# Editing a nanobody against a monooxygenase

The target is a monooxygenase: MGKTFLYTEIQAAVPFDQFDWHQVNTALKTAPGLIRKTWLSGIGTHTIGGFYEFDSAENALAFAQGPFAEEARRAGAPATTRLFDGDIVKDASIDLNSPYYT

The starting nanobody, numbered sequentially along its chain: EVQLVESGGGLVQPGGSLRLSCAASGFTGSIYSMAWYRQAPGKGRELVAGIGFLGSTDYADSVKGRFTISRDNAKNTLYLQMNSLRPEDTAVYYCAAKVYYRGRPSGDYDYWGQGTLVTVSS

Predicted structure:
Amino acid sequence: MGKTFLYTEIQAAVPFDQFDWHQVNTALKTAPGLIRKTWLSGIGTHTIGGFYEFDSAENALAFAQGPFAEEARRAGAPATTRLFDGDIVKDASIDLNSPYYT
Amino acid sequence: EVQLVESGGGLVQPGGSLRLSCAASGFTGSIYSMAWYRQAPGKGRELVAGIGFLGSTDYADSVKGRFTISRDNAKNTLYLQMNSLRPEDTAVYYCAAKVYYRGRPSGDYDYWGQGTLVTVSS
Repeated sequence: MGKTFLYTEIQAAVPFDQFDWHQVNTALKTAPGLIRKTWLSGIGTHTIGGFYEFDSAENALAFAQGPFAEEARRAGAPATTRLFDGDIVKDASIDLNSPYYT
Repeated sequence: EVQLVESGGGLVQPGGSLRLSCAASGFTGSIYSMAWYRQAPGKGRELVAGIGFLGSTDYADSVKGRFTISRDNAKNTLYLQMNSLRPEDTAVYYCAAKVYYRGRPSGDYDYWGQGTLVTVSS
């Protein structure tokens, strides 16, 4: 139930520099439990992704199974989501200067 | 209190255009999906167009190429641009929204507007 990372990737219709991320970010600022997100642009995969930090696995899973899953279904686009335990990796991550533990 | 308020309906000749708007207010969660539905007399309510969290869209086959859904998340406003209107587009058009607060979303549209009438007739 603690710190949880969510990785997402979805096939994109346009490159990221043609994607209206401002609209998405406005919506993301209201997402329950979202602490921060780093946008990802796939190299050679034609995908747009995100690395999210959530305050709990429950909130991360709700986002993945709700808004993100619906987006993938509506777009008919291949998509991937994965959840990661953010607490067990804390010391290893801090040793490599991760910004997610300060 | 949560409200969805549609506007822009009216009477228009075949081949004409209308732009529907839906203003959302009073919500305490995250709006992650919005849609336009319509209901013609004697028929069930049907999806016209939907728009998701990341901007993906889907359309009923009968409106593809003629209707365009869009949203402005800063204003919590949904739009439907309807071009090349046909008599069969005559219906009450409803705005719908999915919102989640905590835990898993239900997957259903939680809020509905009162509807705006579009009449396409010569």

Every structure and outcome here comes from comparing computed models, and none is measured.

Variant 1. Modeled here are Y to R at position 32, G to L at 52, L to N at 54 and S to K at 56, and they appear to impair binding severely. In the starting design, our first template, binder Y32 rests on target G66 and P67, L54 on target V24 and F68, and S56 hydrogen-bonds to target E71. The variant cannot be placed reliably, so the cause stays open.

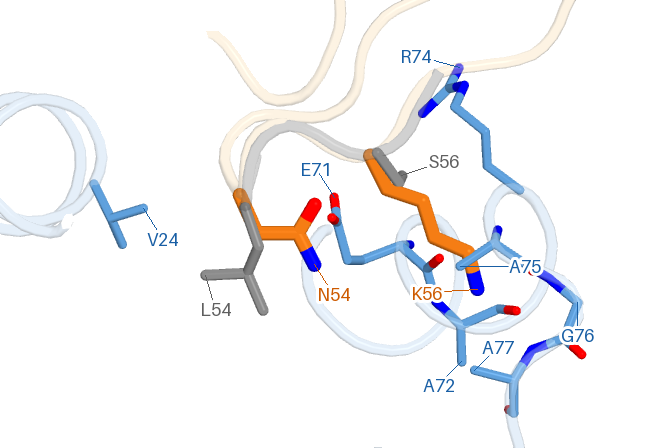
Edits S to K at 56 and L to N at 54, overlaid on the template's pose, with old side chains gray, new ones orange and target residues, including V24, E71 and R74, blue. In every panel, a dashed line is a polar contact in that particular model; a bond that most other predictions lack is treated as absent in the text.

Variant 2. Predicted binding after S to G at position 33 is on par with the template's. Glycine gives up hydrogen bonds to target E70 and R74, which suggests they contribute little. The template keeps its serine.

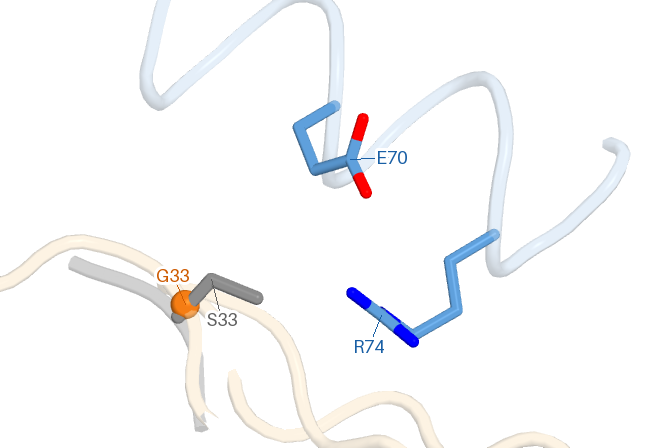
S to G at 33, beside target E70 and R74.

Variant 3. Computed for F to W at position 53: essentially unaltered binding. This CDR2 residue lies against target A27, L28, F63 and P67. The larger ring also reaches target A31, without evident benefit, so phenylalanine stays.

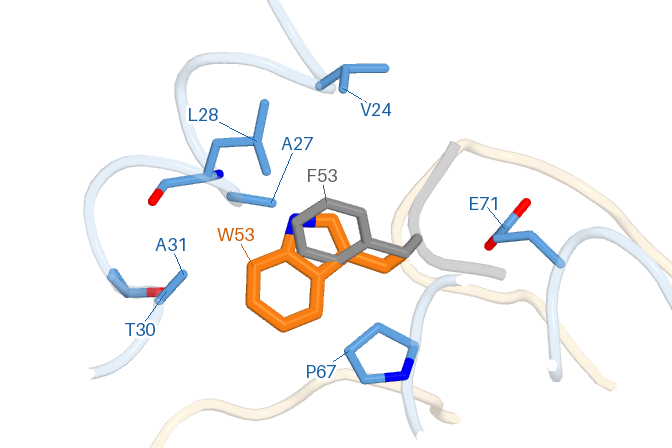
F to W at 53, near target A27, L28, A31 and P67.

Variant 4. The prediction is that L to F at position 54, Y to F at 100, R to K at 104 and P to L at 105 together strengthen binding. Binder F54 adds target F63 and P67 to leucine's contacts, while F100 gains target A31 and F63. Binder K104 loses a hydrogen bond to target Q65, which L105 now touches. Fuller nonpolar packing may explain the gain, though no edit is isolated. All four enter the template.

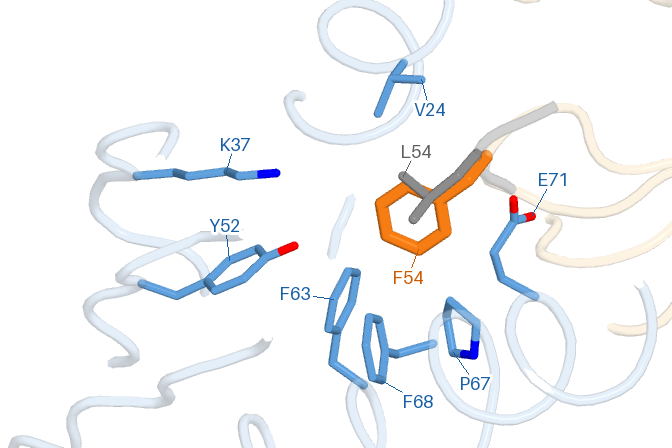
L to F at 54, among target V24, F63, P67 and F68.

Variant 5. This model combines S to K at position 33, F to H at 54, K to I at 104 and L to W at 105, and binding appears to suffer greatly. No dependable pose emerges. Lysine near target R74 and polar histidine in a nonpolar pocket are plausible culprits, and none of the edits is kept.

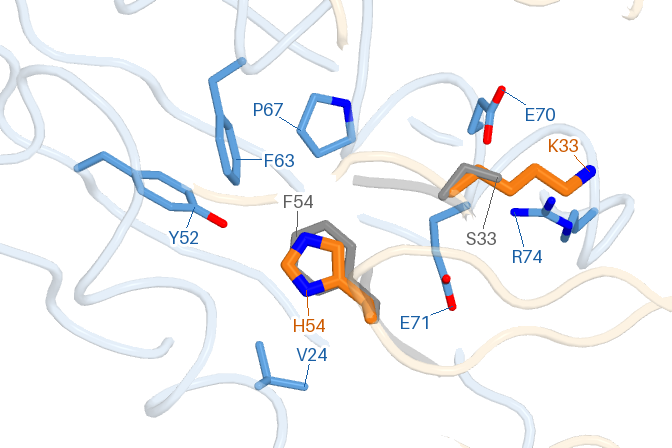
F to H at 54 and S to K at 33, overlaid on the template's pose near target F63, E70 and R74.

Variant 6. After Y to H at position 32 and I to W at 51, predicted binding is far worse than the template's. The smaller H32 no longer reaches target E70, and binder W51 finds no lasting partner. Binder S30 and S33 also lose hydrogen bonds to target T30 and R74, respectively, hinting that CDR1 has shifted.

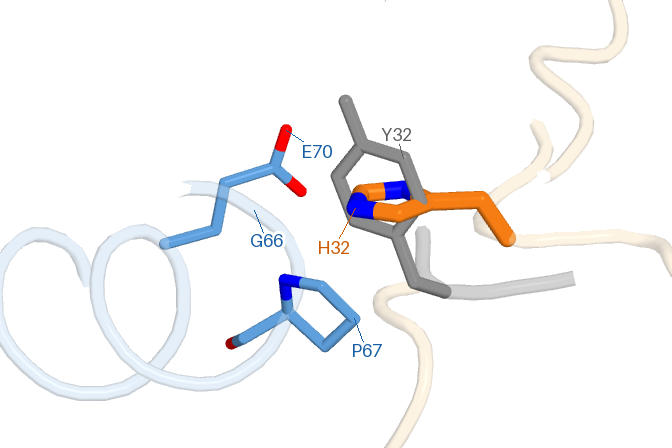
Y to H at 32, beside target G66, P67 and E70.

Variant 7. Computed for S to H at position 33 with I to K at 51: much weaker binding. Binder H33 still hydrogen-bonds to target R74 but not E70, and K51 makes no stable contact. These small differences hardly explain the drop. Since isoleucine only grazed the target, it may matter more for supporting the nanobody's own fold.

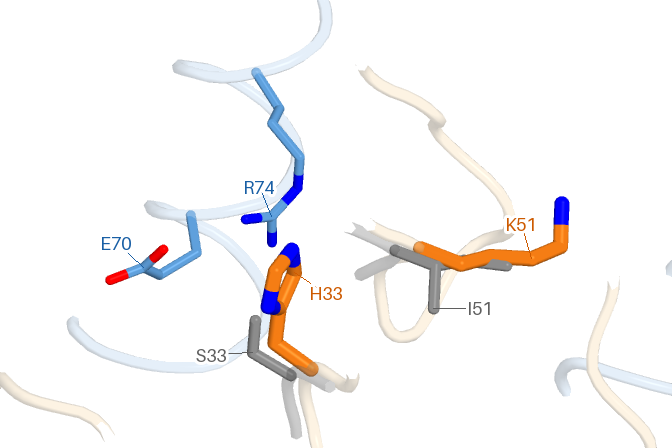
S to H at 33 and I to K at 51, with target E70 and R74.

Variant 8. I expect from the model that F to I at position 53 with R to Y at 102 leaves binding about unchanged. Isoleucine loses target L28 and F63, while binder position 102 trades a salt bridge with target D55 for packing against target E58. The effects may offset each other, and neither edit is kept.

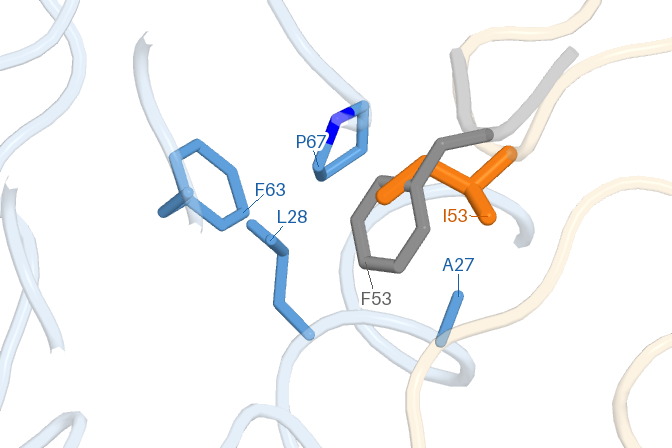
F to I at 53, facing target A27, L28, F63 and P67.

Variant 9. The modeled edit is F to Y at position 53, and it appears to impair binding. The added hydroxyl hydrogen-bonds to the backbone of target A27 and A31, but binder S30 lets go of target T30, and binder F54 swaps target F68 for L28. Accommodating the hydroxyl seems to cost more than it returns.

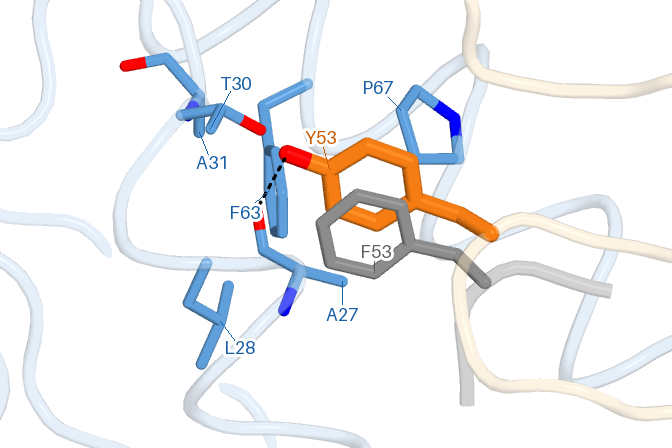
F to Y at 53, near target A27, T30 and A31.

Variant 10. With G to A at position 50, I to Q at 51, K to F at 98 and R to Y at 102, predicted binding falls far below the template's. The edits remove the charges that paired binder K98 with target E70 and binder R102 with target D55, and again replace I51. The pose is too uncertain to tell which matters.

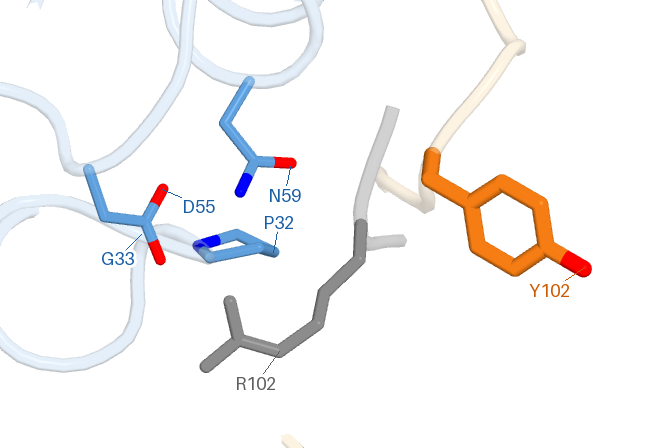
R to Y at 102, near target P32, D55 and N59.

Variant 11. Computed for F to Y at position 100: tighter binding. The restored CDR3 tyrosine keeps target P32, F63 and P67 and exchanges target A31 for A62. No new hydrogen bond appears, so the contacts do not clearly explain the gain. Y100 joins the template.

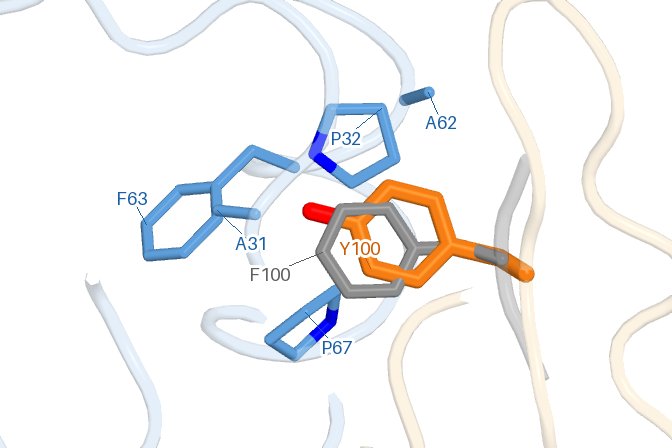
F to Y at 100, among target P32, A62, F63 and P67.

Variant 12. The expectation is that S to F at position 30, Y to I at 32, D to E at 58 and R to S at 102 greatly weaken binding. Binder F30 covers more surface but loses the hydrogen bond to target T30, and I32 retains only target P67. Binder E58 gains a salt bridge to target R73, while S102 forfeits the one to target D55. The reshaped CDR1 is a possible cause.

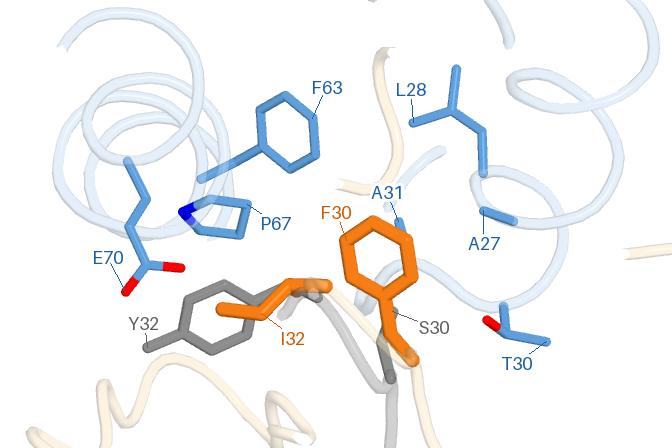
S to F at 30 and Y to I at 32, near target T30, P67 and E70.

Variant 13. Modeled together, S to D at position 33 and R to G at 102 appear to enhance binding. Binder D33 turns a hydrogen bond with target R74 into a salt bridge, despite the like charge of target E70 nearby. Binder G102 gives up the bridge to target D55, while F53 and F54 gain backbone hydrogen bonds to target E71. Either the new charge pair or a more flexible CDR3 could be responsible, and both edits enter the template.

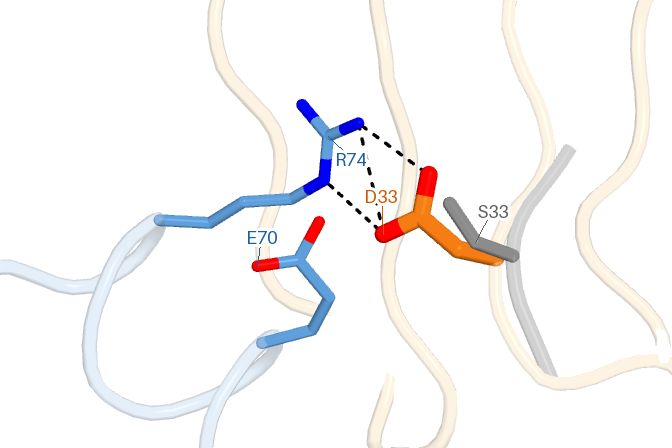
S to D at 33, beside target E70 and R74.

Variant 14. Predicted binding after S to Y at position 56 and G to M at 102 is worse than the template's. Tyrosine keeps the backbone hydrogen bond to target E71 but loses the one made by serine's side chain. Methionine, like glycine, only brushes the target. The lost bond is a likely cause, though reduced loop flexibility could contribute.

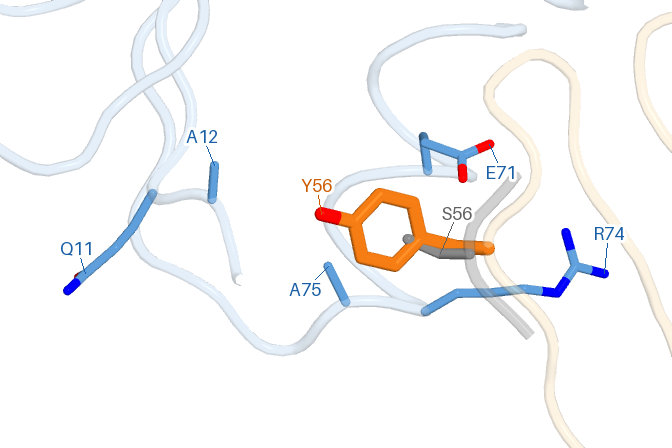
S to Y at 56, near target E71, R74 and A75.

Variant 15. Computed for F to I at position 53, this time alone: weaker binding. Isoleucine again falls short of target L28 and F63, and binder positions 53 and 54 both lose backbone hydrogen bonds to target E71. Variant 8 may have hidden this cost through its second edit, or because its template already lacked those bonds.

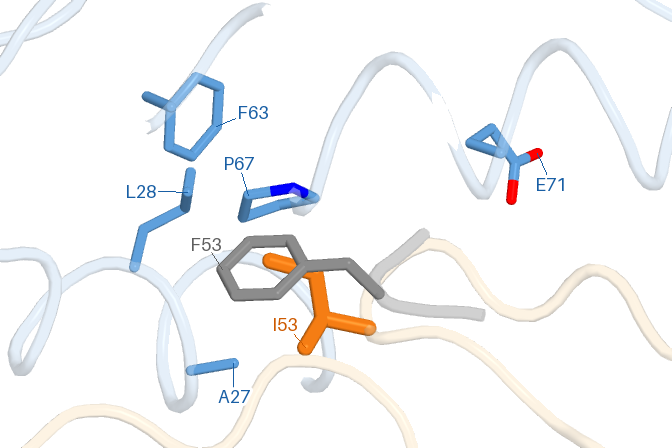
F to I at 53, with target L28, F63 and E71.

Variant 16. My reading of the prediction is that F to G at position 53, F to P at 54, Y to W at 100 and L to F at 105 sharply weaken binding. Without their rings, the two CDR2 residues stop packing against target L28, W39, F63 and F68, and the loop's backbone hydrogen bonds to target E71 disappear. The larger CDR3 side chains still touch the target but evidently cannot compensate.

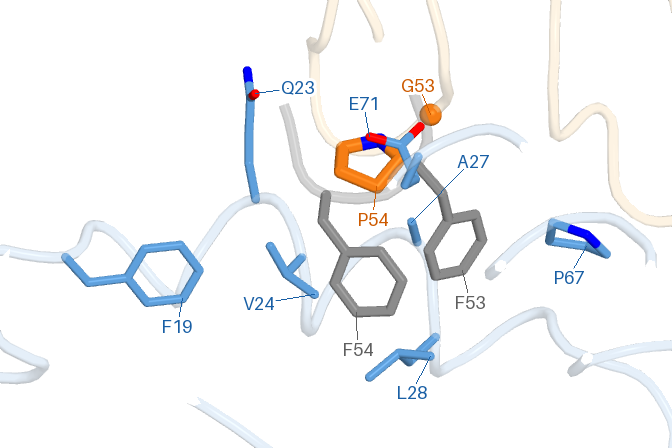
F to P at 54 and F to G at 53, near target V24, A27, L28 and E71.

Variant 17. This model carries F to M at position 54 and L to I at 105, which appear to impair binding. Methionine reaches target F19 but leaves the target's aromatic W39, F63 and F68, while isoleucine loses target Q65. A flexible chain probably fills this pocket less well than a ring, though the edits are not separated.

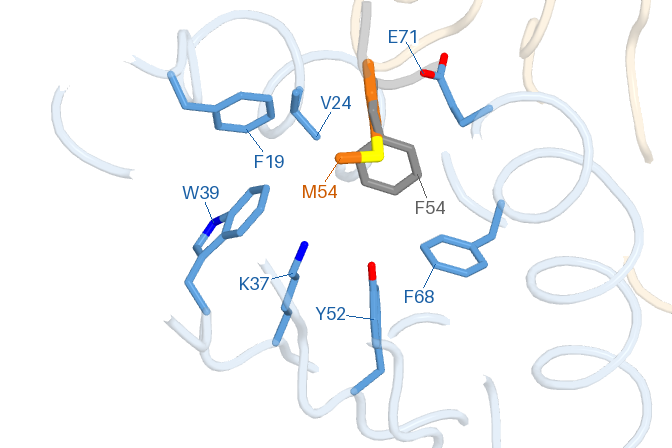
F to M at 54, among target F19, V24, W39 and F68.

Variant 18. After F to V at position 53 and F to Y at 54, predicted binding is far worse than the template's. The short valine merely skims the patch around target A27, L28 and P67. Tyrosine gains a hydrogen bond to target Y52 but loses contact with target W39.

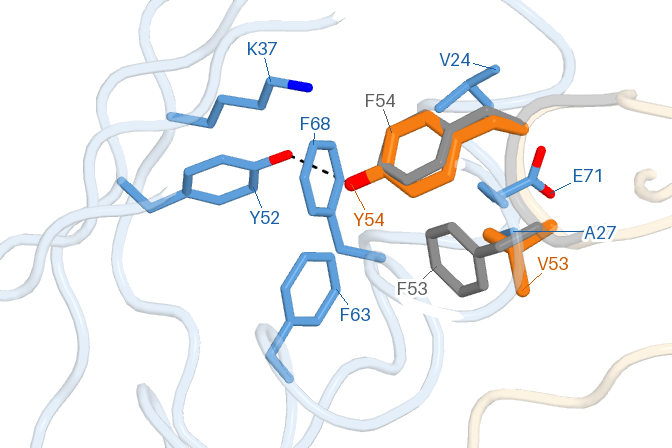
F to Y at 54 and F to V at 53, near target A27, Y52 and F63.

Variant 19. Computed for F to Y at position 54 alone: much weaker binding. The ring keeps most of its neighbors, again losing target W39 and bonding to target Y52. One hydroxyl is thus enough for a large predicted loss, perhaps because burying it in a mostly nonpolar pocket costs more than the hydrogen bond repays.

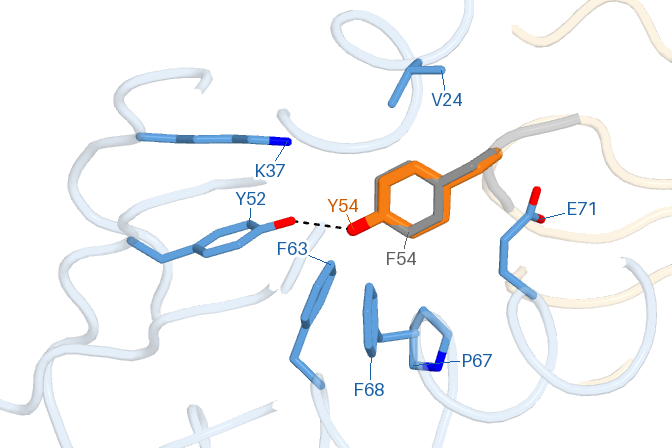
F to Y at 54, among target V24, Y52, F63 and F68.

The best design is variant 13, predicted to bind far better than the start. It differs by D33, F54, G102, K104 and L105: EVQLVESGGGLVQPGGSLRLSCAASGFTGSIYDMAWYRQAPGKGRELVAGIGFFGSTDYADSVKGRFTISRDNAKNTLYLQMNSLRPEDTAVYYCAAKVYYGGKLSGDYDYWGQGTLVTVSS

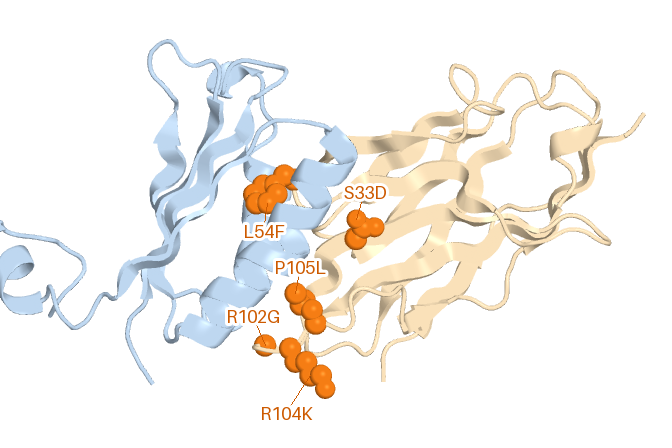
The final complex, with the target pale blue, the binder pale orange and side chains that differ from the start as orange spheres.

Against this target, the predictions favor two phenylalanines in CDR2. Binder F53 covers target A27, L28, F63 and P67, and tryptophan is tolerated there. Binder F54 sits among target V24, W39, F63 and F68. Tyrosine is disfavored at both positions, especially 54, and no variant with a smaller side chain at either improves on the pair. The loop's backbone and a small polar S56 hydrogen-bond to target E71.

Around that core, the favored design has acidic D33 and D58 pairing with target R74, and basic K98 pairing with target E70. Binder Y32, Y100 and L105 cover the target helix from A62 to E70, with tyrosine preferred over phenylalanine at 100. Binder position 102 can do without its salt bridge.

The models also counsel against replacing binder I51 or Y32, or putting bulky residues at 33 or 56, although that evidence comes only from combined edits. Above all, they favor keeping the two CDR2 rings nonpolar, even where a hydroxyl could add a hydrogen bond.